Q: The target is a RidA family protein from Actinomycetes, with this sequence: MVSTSHNPADTQPPAPGFAHATSATGSRIIHISGQVGTDASGRVVAGGLAAQTTQALLNLGRALEAAGGKAADLVSVRFYVVDWDPSKFEALGAAGAAARVHYEFPETAVTLVGVAALFTPEHLIEIEGVAVAD

The starting minibinder is: GEYVEETVYITVEKDGSQIVRDEDGNEVARYDAADDEIRVIDKYYAPYLADIIEAINELLGKPGTYVVRVRRRR

Here is the predicted structure of the unmutated complex.
């Protein structure tokens, strides 16, 4: 399966790792529940947003594999970040670099929004995704 | 997959902060206990961040200096 990025010529160019739209052809859609920064024992990792984002991305990759998908099948992601402000972008960048070594996520459609809180107060970020596979 | 491995030295300070250094003694990453933040100082180590996070979490509350191997996928 191959996803395709679509960026209108007359709009702002996308940031790295982001496309204005993605499309894919496949026989099934994989919805990946929001992933948070917990390790295998269920504990929230220490290290703040960078650590929690890294762990959440690794958990996203694992959930995708459990559904029979691959990292390359990912077509969109949504980031929910507690009390977002632009200064937090660096932490997400570091996490993305670390996670891409383990899961080669493609360019996807992306939404990032700030939220007041997540289900558990210790969670700083939640990441959900959609993939298309055969 | 195949991995590339590096050796780092992690000093866990009394305040709970942890300083991650390469074999030459250069600071490459740190955990700031006051803010609960991990920062990558040397971008070369960004791909090792998953293993660095794991090591920092294992060493919480354990003052001293530790030799740690961290990996990235080749």
């Amino acid at each position: 399966m191959v996803s395709t990025s679509h960026n209108p010529a007359d709009t702002q160019p996308p940031a790295p790792g982001f496309a204005h739209a993605t499309s894919a052809t496949g026989s099934r859609i994989i919805h990946i529940s929001g992933q948070v920064g917990t390790d295998a024992s269920g504990r929230v990792v220490a290290g703040g947003l960078a650590a929690q984002t890294t762990q959440a991305l690794l958990n996203l990759g694992r959930a995708l594999e459990a559904a029979g998908g691959k990292a390359a099948d990912l077509v969109s992601v949504r980031f929910y970040v507690v009390d977002w402000d632009p200064s937090k972008f660096e932490a997400l960048g570091a996490a993305g670099a670390a996670a891409r070594v383990h899961y080669e996520f493609p360019e996807t459609a992306v939404t990032l929004v700030g939220v007041a809180a997540l289900f558990t107060p210790e969670h700083l970020i939640e990441i959900e995704g959609v993939a298309v596979a055969d | 997959g195949e991995y590339v491995e590096e050796t780092v030295y992690i000093t866990v300070e009394k305040d709970g902060s942890q300083i991650v250094r390469d074999e030459d003694g250069n600071e490459v990453a740190r955990y700031d206990a006051a803010d609960d933040e991990i920062r990558v100082i040397d971008k070369y180590y960004a791909p090792y961040l998953a293993d660095i996070i794991e090591a920092i979490n294992e060493l919480l509350g354990k003052p001293g200096t530790y030799v740690v191997r961290v990996r990235r996928r080749r």

All structures and binding effects here are computed, not measured.

Tag the mutant that changes the binder's tyrosine 48 to glutamine as predicted better, worse or tied.

A: Predicted far worse. Tyr48, in the binder's first helix, has no steady contact with the target, yet with glutamine the model finds no reliable bound arrangement. The aromatic ring may support the binder's own fold.

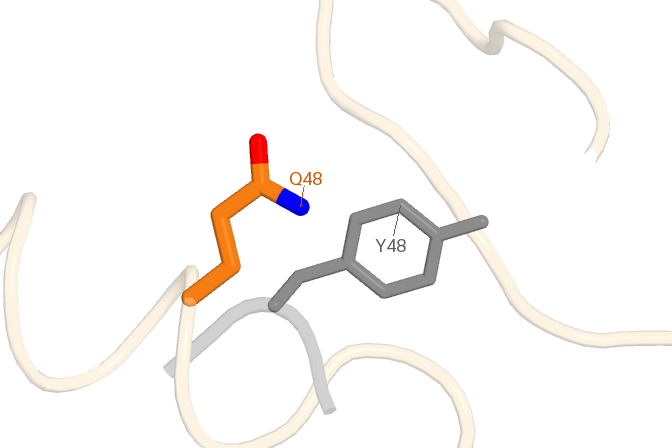
Tyrosine 48 to glutamine, overlaid on the earlier pose with no target residue near enough to draw; close-ups show old side chains gray, new ones orange and target residues blue. Each close-up shows one of several predicted models, with close polar atoms joined by dashes; the discussion ignores those that don't recur across predictions.

Q: Is arginine 72 to asparagine harmful or helpful?

A: Helpful, by prediction. Either residue, in the binder's fifth strand, only grazes the target's Val101, and the binder's Pro47 stops packing against that valine. These contacts don't explain the gain. The mutant becomes the best design so far.

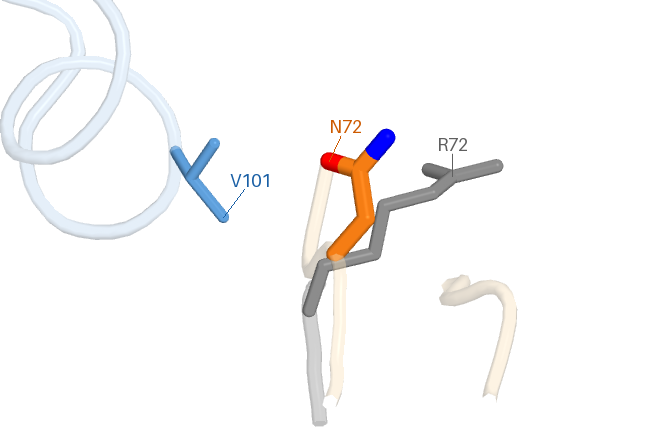
Arginine 72 to asparagine, with the target's Val101.

Q: Tell me what glycine 1 to aspartate does to predicted affinity.

A: Raises it. Neither residue holds a contact from the binder's N-terminus, and the binder's Leu49 loses its packing on the target's Ala98, so the cause is unclear. Asp1 joins Asn72 in the best design so far.

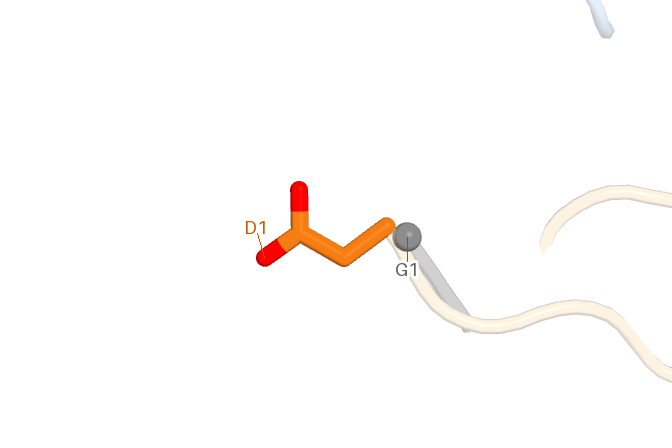
Glycine 1 to aspartate, with no target residue near enough to draw.

Q: What would you expect isoleucine 53 to leucine to do to binding strength, if anything?

A: Probably weaken it greatly. Both residues pack from the binder's first helix against the target's helical Ala51 and Thr54. Leucine is the same size but branches farther from the backbone, so its shape may suit this spot poorly. Ile53 stays.

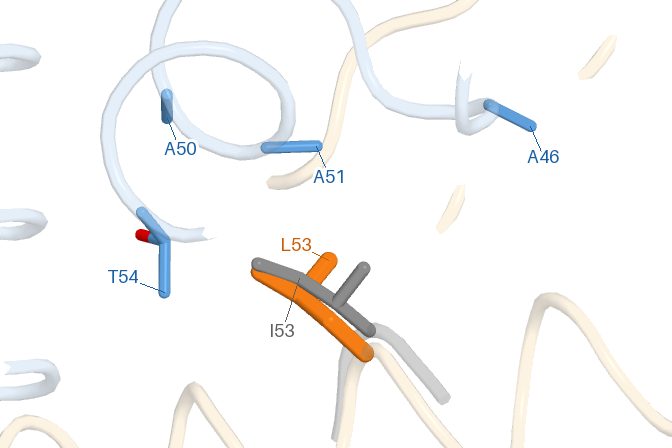
Isoleucine 53 to leucine, with the target's Ala46, Ala50, Ala51 and Thr54.

Q: Assess whether arginine 73 to glutamate is likely to gain or lose affinity.

A: Likely to lose it. In the best design so far, Arg73 on the fifth strand packs against the target's Val101 and hydrogen-bonds to its backbone. Glutamate, shorter and lacking side-chain donors, merely brushes the target's Val101 and His102. New packing by the binder's Leu49 and Arg74 apparently cannot compensate.

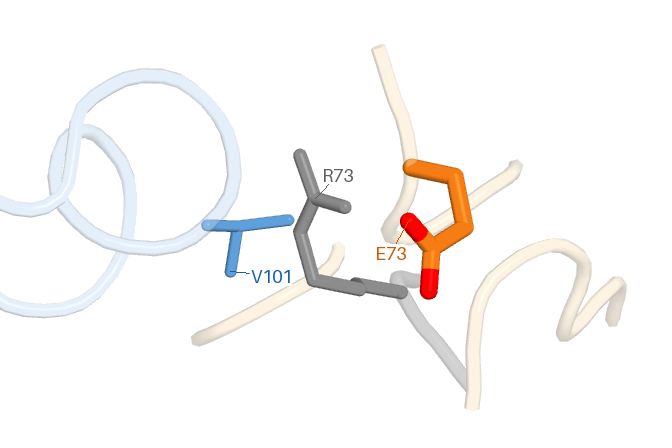
Arginine 73 to glutamate, with the old binder overlaid on the new pose beside the target's Val101.

Q: Rate tyrosine 3 to isoleucine for its effect on binding.

A: Harmful, most likely. Tyr3 reaches from the binder's first strand to rest on the target's Val101. Isoleucine keeps no steady contact, which suggests that hydrophobicity is not enough without the ring's reach.

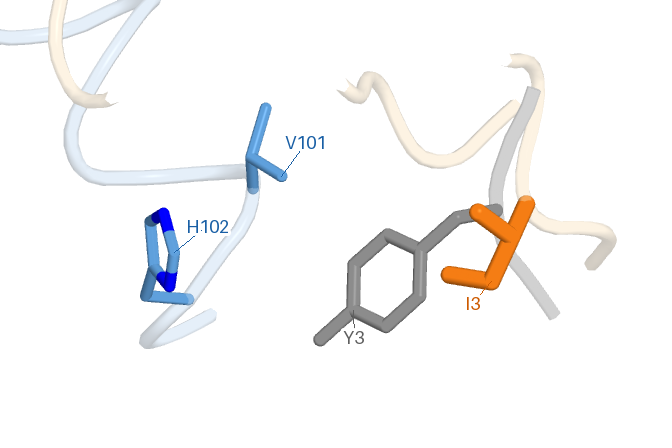
Tyrosine 3 to isoleucine, with the target's Val101 and His102.

Q: Is asparagine 57 to tryptophan predicted to be better, worse or a tie?

A: Much worse. Asn57, in the binder's first helix, nestles against the target's loop residues Val45 and Ala46 and hydrogen-bonds to the latter's backbone. With tryptophan, the binder cannot be placed with confidence. The bulky ring probably neither fits nor replaces that bond.

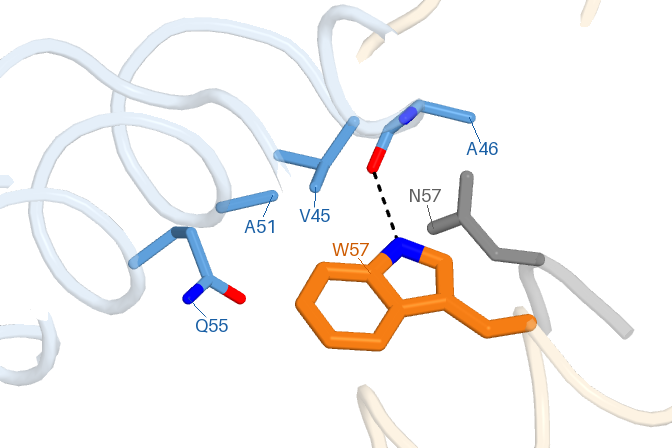
Asparagine 57 to tryptophan, with the target's Val45, Ala46, Ala51 and Gln55.

Q: Does glutamate 37 to isoleucine harm or help?

A: It harms predicted binding. Both residues, in the binder's fourth strand, only skim the target's Gly47 and Gly48. Removing the charge buys no packing, and this peripheral position may prefer a polar side chain.

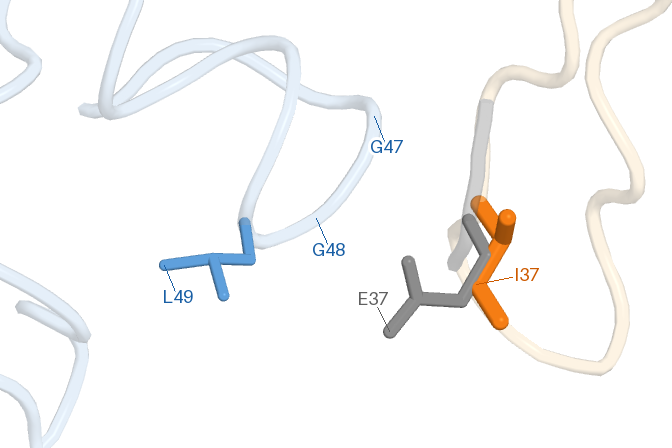
Glutamate 37 to isoleucine, with the target's Gly47, Gly48 and Leu49.

Q: What does proline 47 to valine do to affinity?

A: Lowers it, in the model. Pro47, in the binder's first helix, lightly touches the target's Ala97, Ala98 and Val101. Valine packs on Val101, and the binder's Leu49 regains the target's Ala98, but the binder's Arg73 loses its hydrogen bond and packing with Val101. That looks like a poor trade.

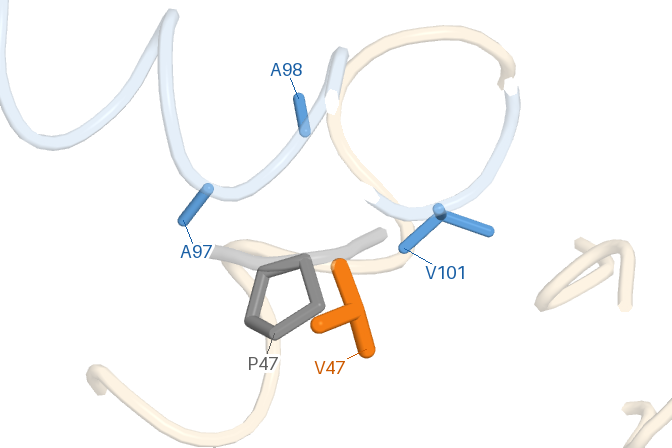
Proline 47 to valine, with the target's Ala97, Ala98 and Val101.

Q: How would you expect tyrosine 31 to phenylalanine to affect binding?

A: Probably little or not at all. Either ring lies against the target's Ala46 and Gly47 from the binder's third strand, so the hydroxyl seems dispensable. The best design so far keeps Tyr31.

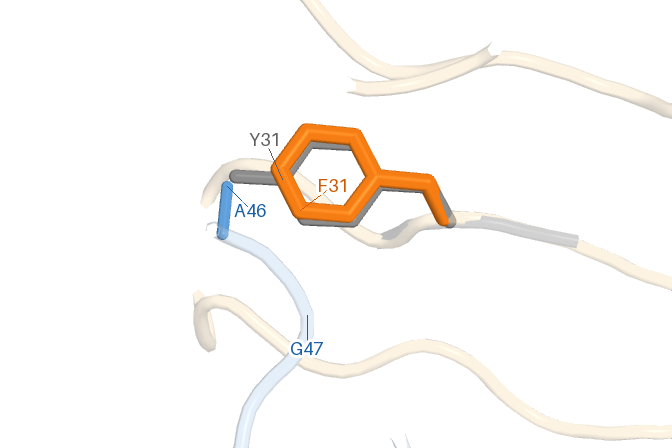
Tyrosine 31 to phenylalanine, with the target's Ala46 and Gly47.

Q: Is leucine 49 to phenylalanine likely to gain or lose affinity?

A: Likely to lose it. The binder's Leu49, in its first helix, packs on the target's Ala94, whereas phenylalanine meets the target's Ala50 and Ala98 instead. These helical alanines may accommodate leucine more easily than a large, rigid ring.

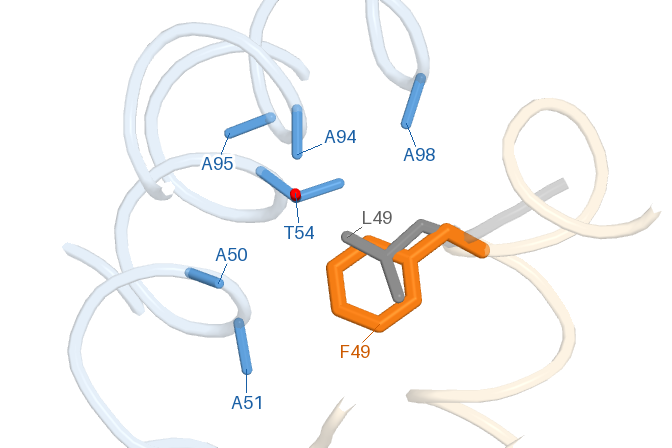
Leucine 49 to phenylalanine, with the target's Ala50, Ala51, Thr54, Ala94, Ala95 and Ala98.

Q: Rate isoleucine 53 to lysine.

A: Very harmful, most likely. Isoleucine sits against the target's Ala51 and Thr54, while the lysine mutant yields no dependable complex. A long, charged side chain presumably has neither room nor enough water there.

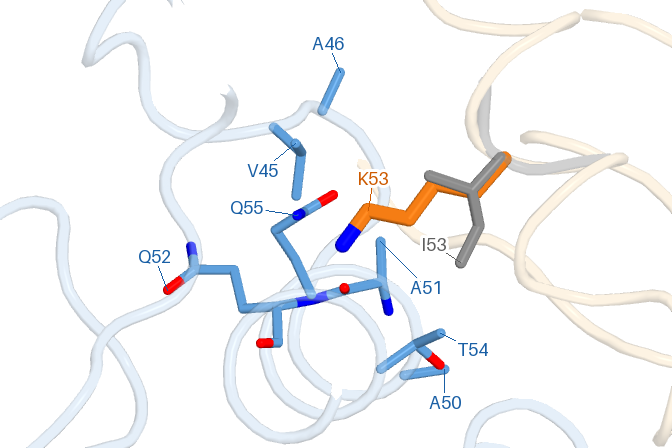
Isoleucine 53 to lysine, overlaid on the earlier pose, with the target's Val45, Ala46, Ala50, Ala51, Gln52, Thr54 and Gln55.

Q: Tag tyrosine 31 to isoleucine: better, worse or tie?

A: Far worse, as computed. Isoleucine keeps the target's Gly47 but loses its Ala46. The binder's Asn57 also lets go of that alanine, and the binder's Leu49 leaves the target's Ala94. Although the binder's Glu37 gains contacts with the target's Gly48 and Leu49, the interface seems to need a flat ring at position 31 to stay seated.

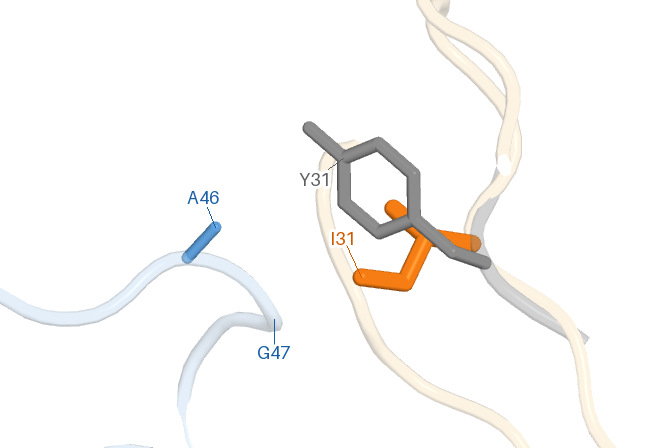
Tyrosine 31 to isoleucine, with the target's Ala46 and Gly47.

Q: Is proline 47 to arginine harmful or helpful?

A: Harmful, the prediction suggests. Of proline's light contacts, arginine keeps only a brush with the target's Val101. As with valine, the binder's Leu49 picks up the target's Ala98 while the binder's Arg73 releases Val101. Proline's rigidity may help keep Arg73 engaged.

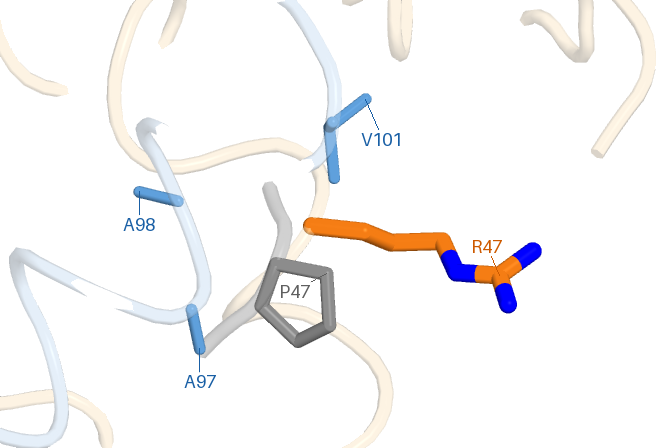
Proline 47 to arginine, with the target's Ala97, Ala98 and Val101.

Q: Tell me what changing asparagine 72 to arginine does to affinity.

A: Lowers it sharply, by prediction. This restores the original residue, now alongside Asp1. Both side chains just graze the target's Val101, and the binder's Leu49 regains the target's Ala98. The contacts again offer no explanation, but both directions of the substitution favor Asn72, which stays.

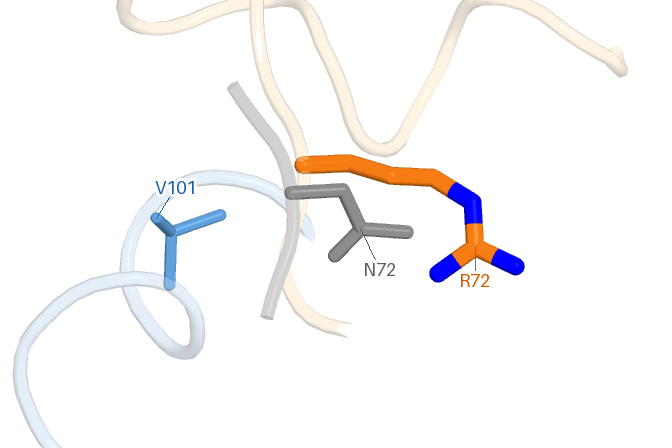
Asparagine 72 to arginine, with the target's Val101.

Q: What would you expect of glutamate 37 to leucine?

A: Probably weaker binding. Like glutamate, leucine hardly meets the target's Gly47 and Gly48, though the binder's Leu49 adds packing on the target's Ala98. Isoleucine also loses here, so branching seems to matter less than giving up the polar group.

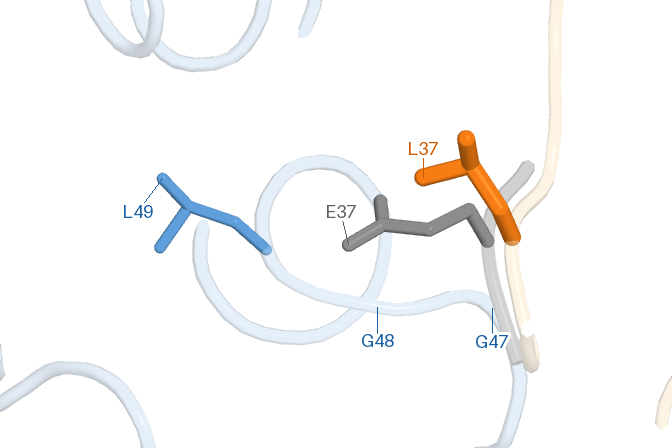
Glutamate 37 to leucine, with the target's Gly47, Gly48 and Leu49.

Q: Assess whether valine 40 to alanine gains or loses affinity.

A: It likely loses. Val40, in the binder's fourth strand, faintly touches the target's Ala94, and alanine makes no lasting contact. The binder's Ile41 now packs on Ala94, but its Arg73 loses both interactions with the target's Val101. Valine may brace the binder in a way that alanine cannot.

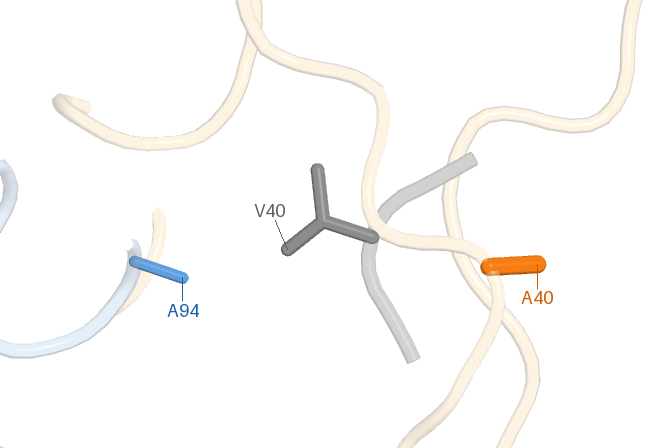
Valine 40 to alanine, with the target's Ala94.

Q: Rate isoleucine 53 to valine.

A: Beneficial, most likely. Valine keeps the packing on the target's Ala51 and gives up that on Thr54. Together with the leucine and lysine mutants, this suggests a tight site that suits a small hydrophobic residue branched near the backbone. Val53 is carried forward.

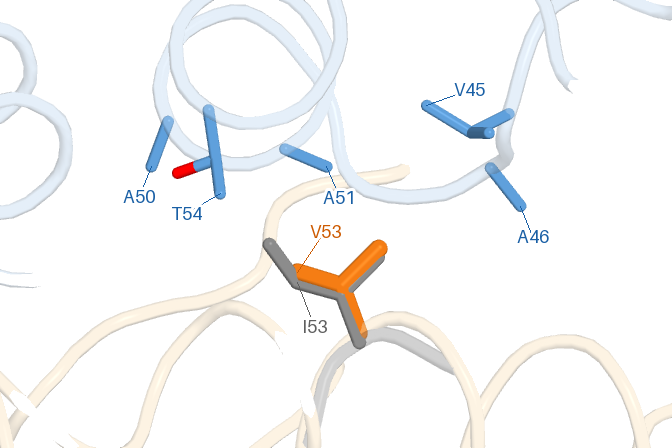
Isoleucine 53 to valine, with the target's Val45, Ala46, Ala50, Ala51 and Thr54.

Q: Which design is best overall?

A: The one combining Asp1, Val53 and Asn72. It is predicted to bind far better than the start, with a confidently modelled interface.

Its sequence is: DEYVEETVYITVEKDGSQIVRDEDGNEVARYDAADDEIRVIDKYYAPYLADIVEAINELLGKPGTYVVRVRNRR

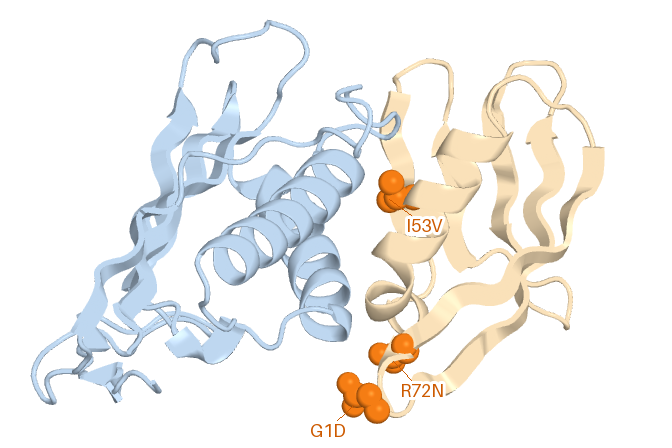
The final complex, with the target pale blue, the binder pale orange and side chains that differ from the start as orange spheres.

Q: What does this target want from a binder?

A: The predictions favor a close fit to its loop from Val45 to Gly48. The binder's Asp36 and Ile38 hydrogen-bond to the backbone of the loop's glycines, and its Leu60 packs on the target's Ala46, though no mutant tests these. Beside them, the binder does best with tyrosine or phenylalanine at 31 and a small hydrogen-bonding asparagine at 57.

Against the target's helices, the predictions favor compact hydrophobic residues: the binder's Val53 on the target's Ala51, and the binder's Leu49, alongside its Ala46, on the target's Ala94. The target's Val101 is best met by the binder's Tyr3 and Arg73, with the arginine bonding to its backbone.

The binder's Asp1, Glu37, Val40, Pro47, Tyr48 and Asn72 are also favored, despite little or no direct contact. The substitutions predicted to be worth avoiding put large rings at binder positions 49 or 57, leucine or lysine at 53, isoleucine at 3 or 31, or hydrophobic residues at 37, or else cost Arg73 its hold on the target.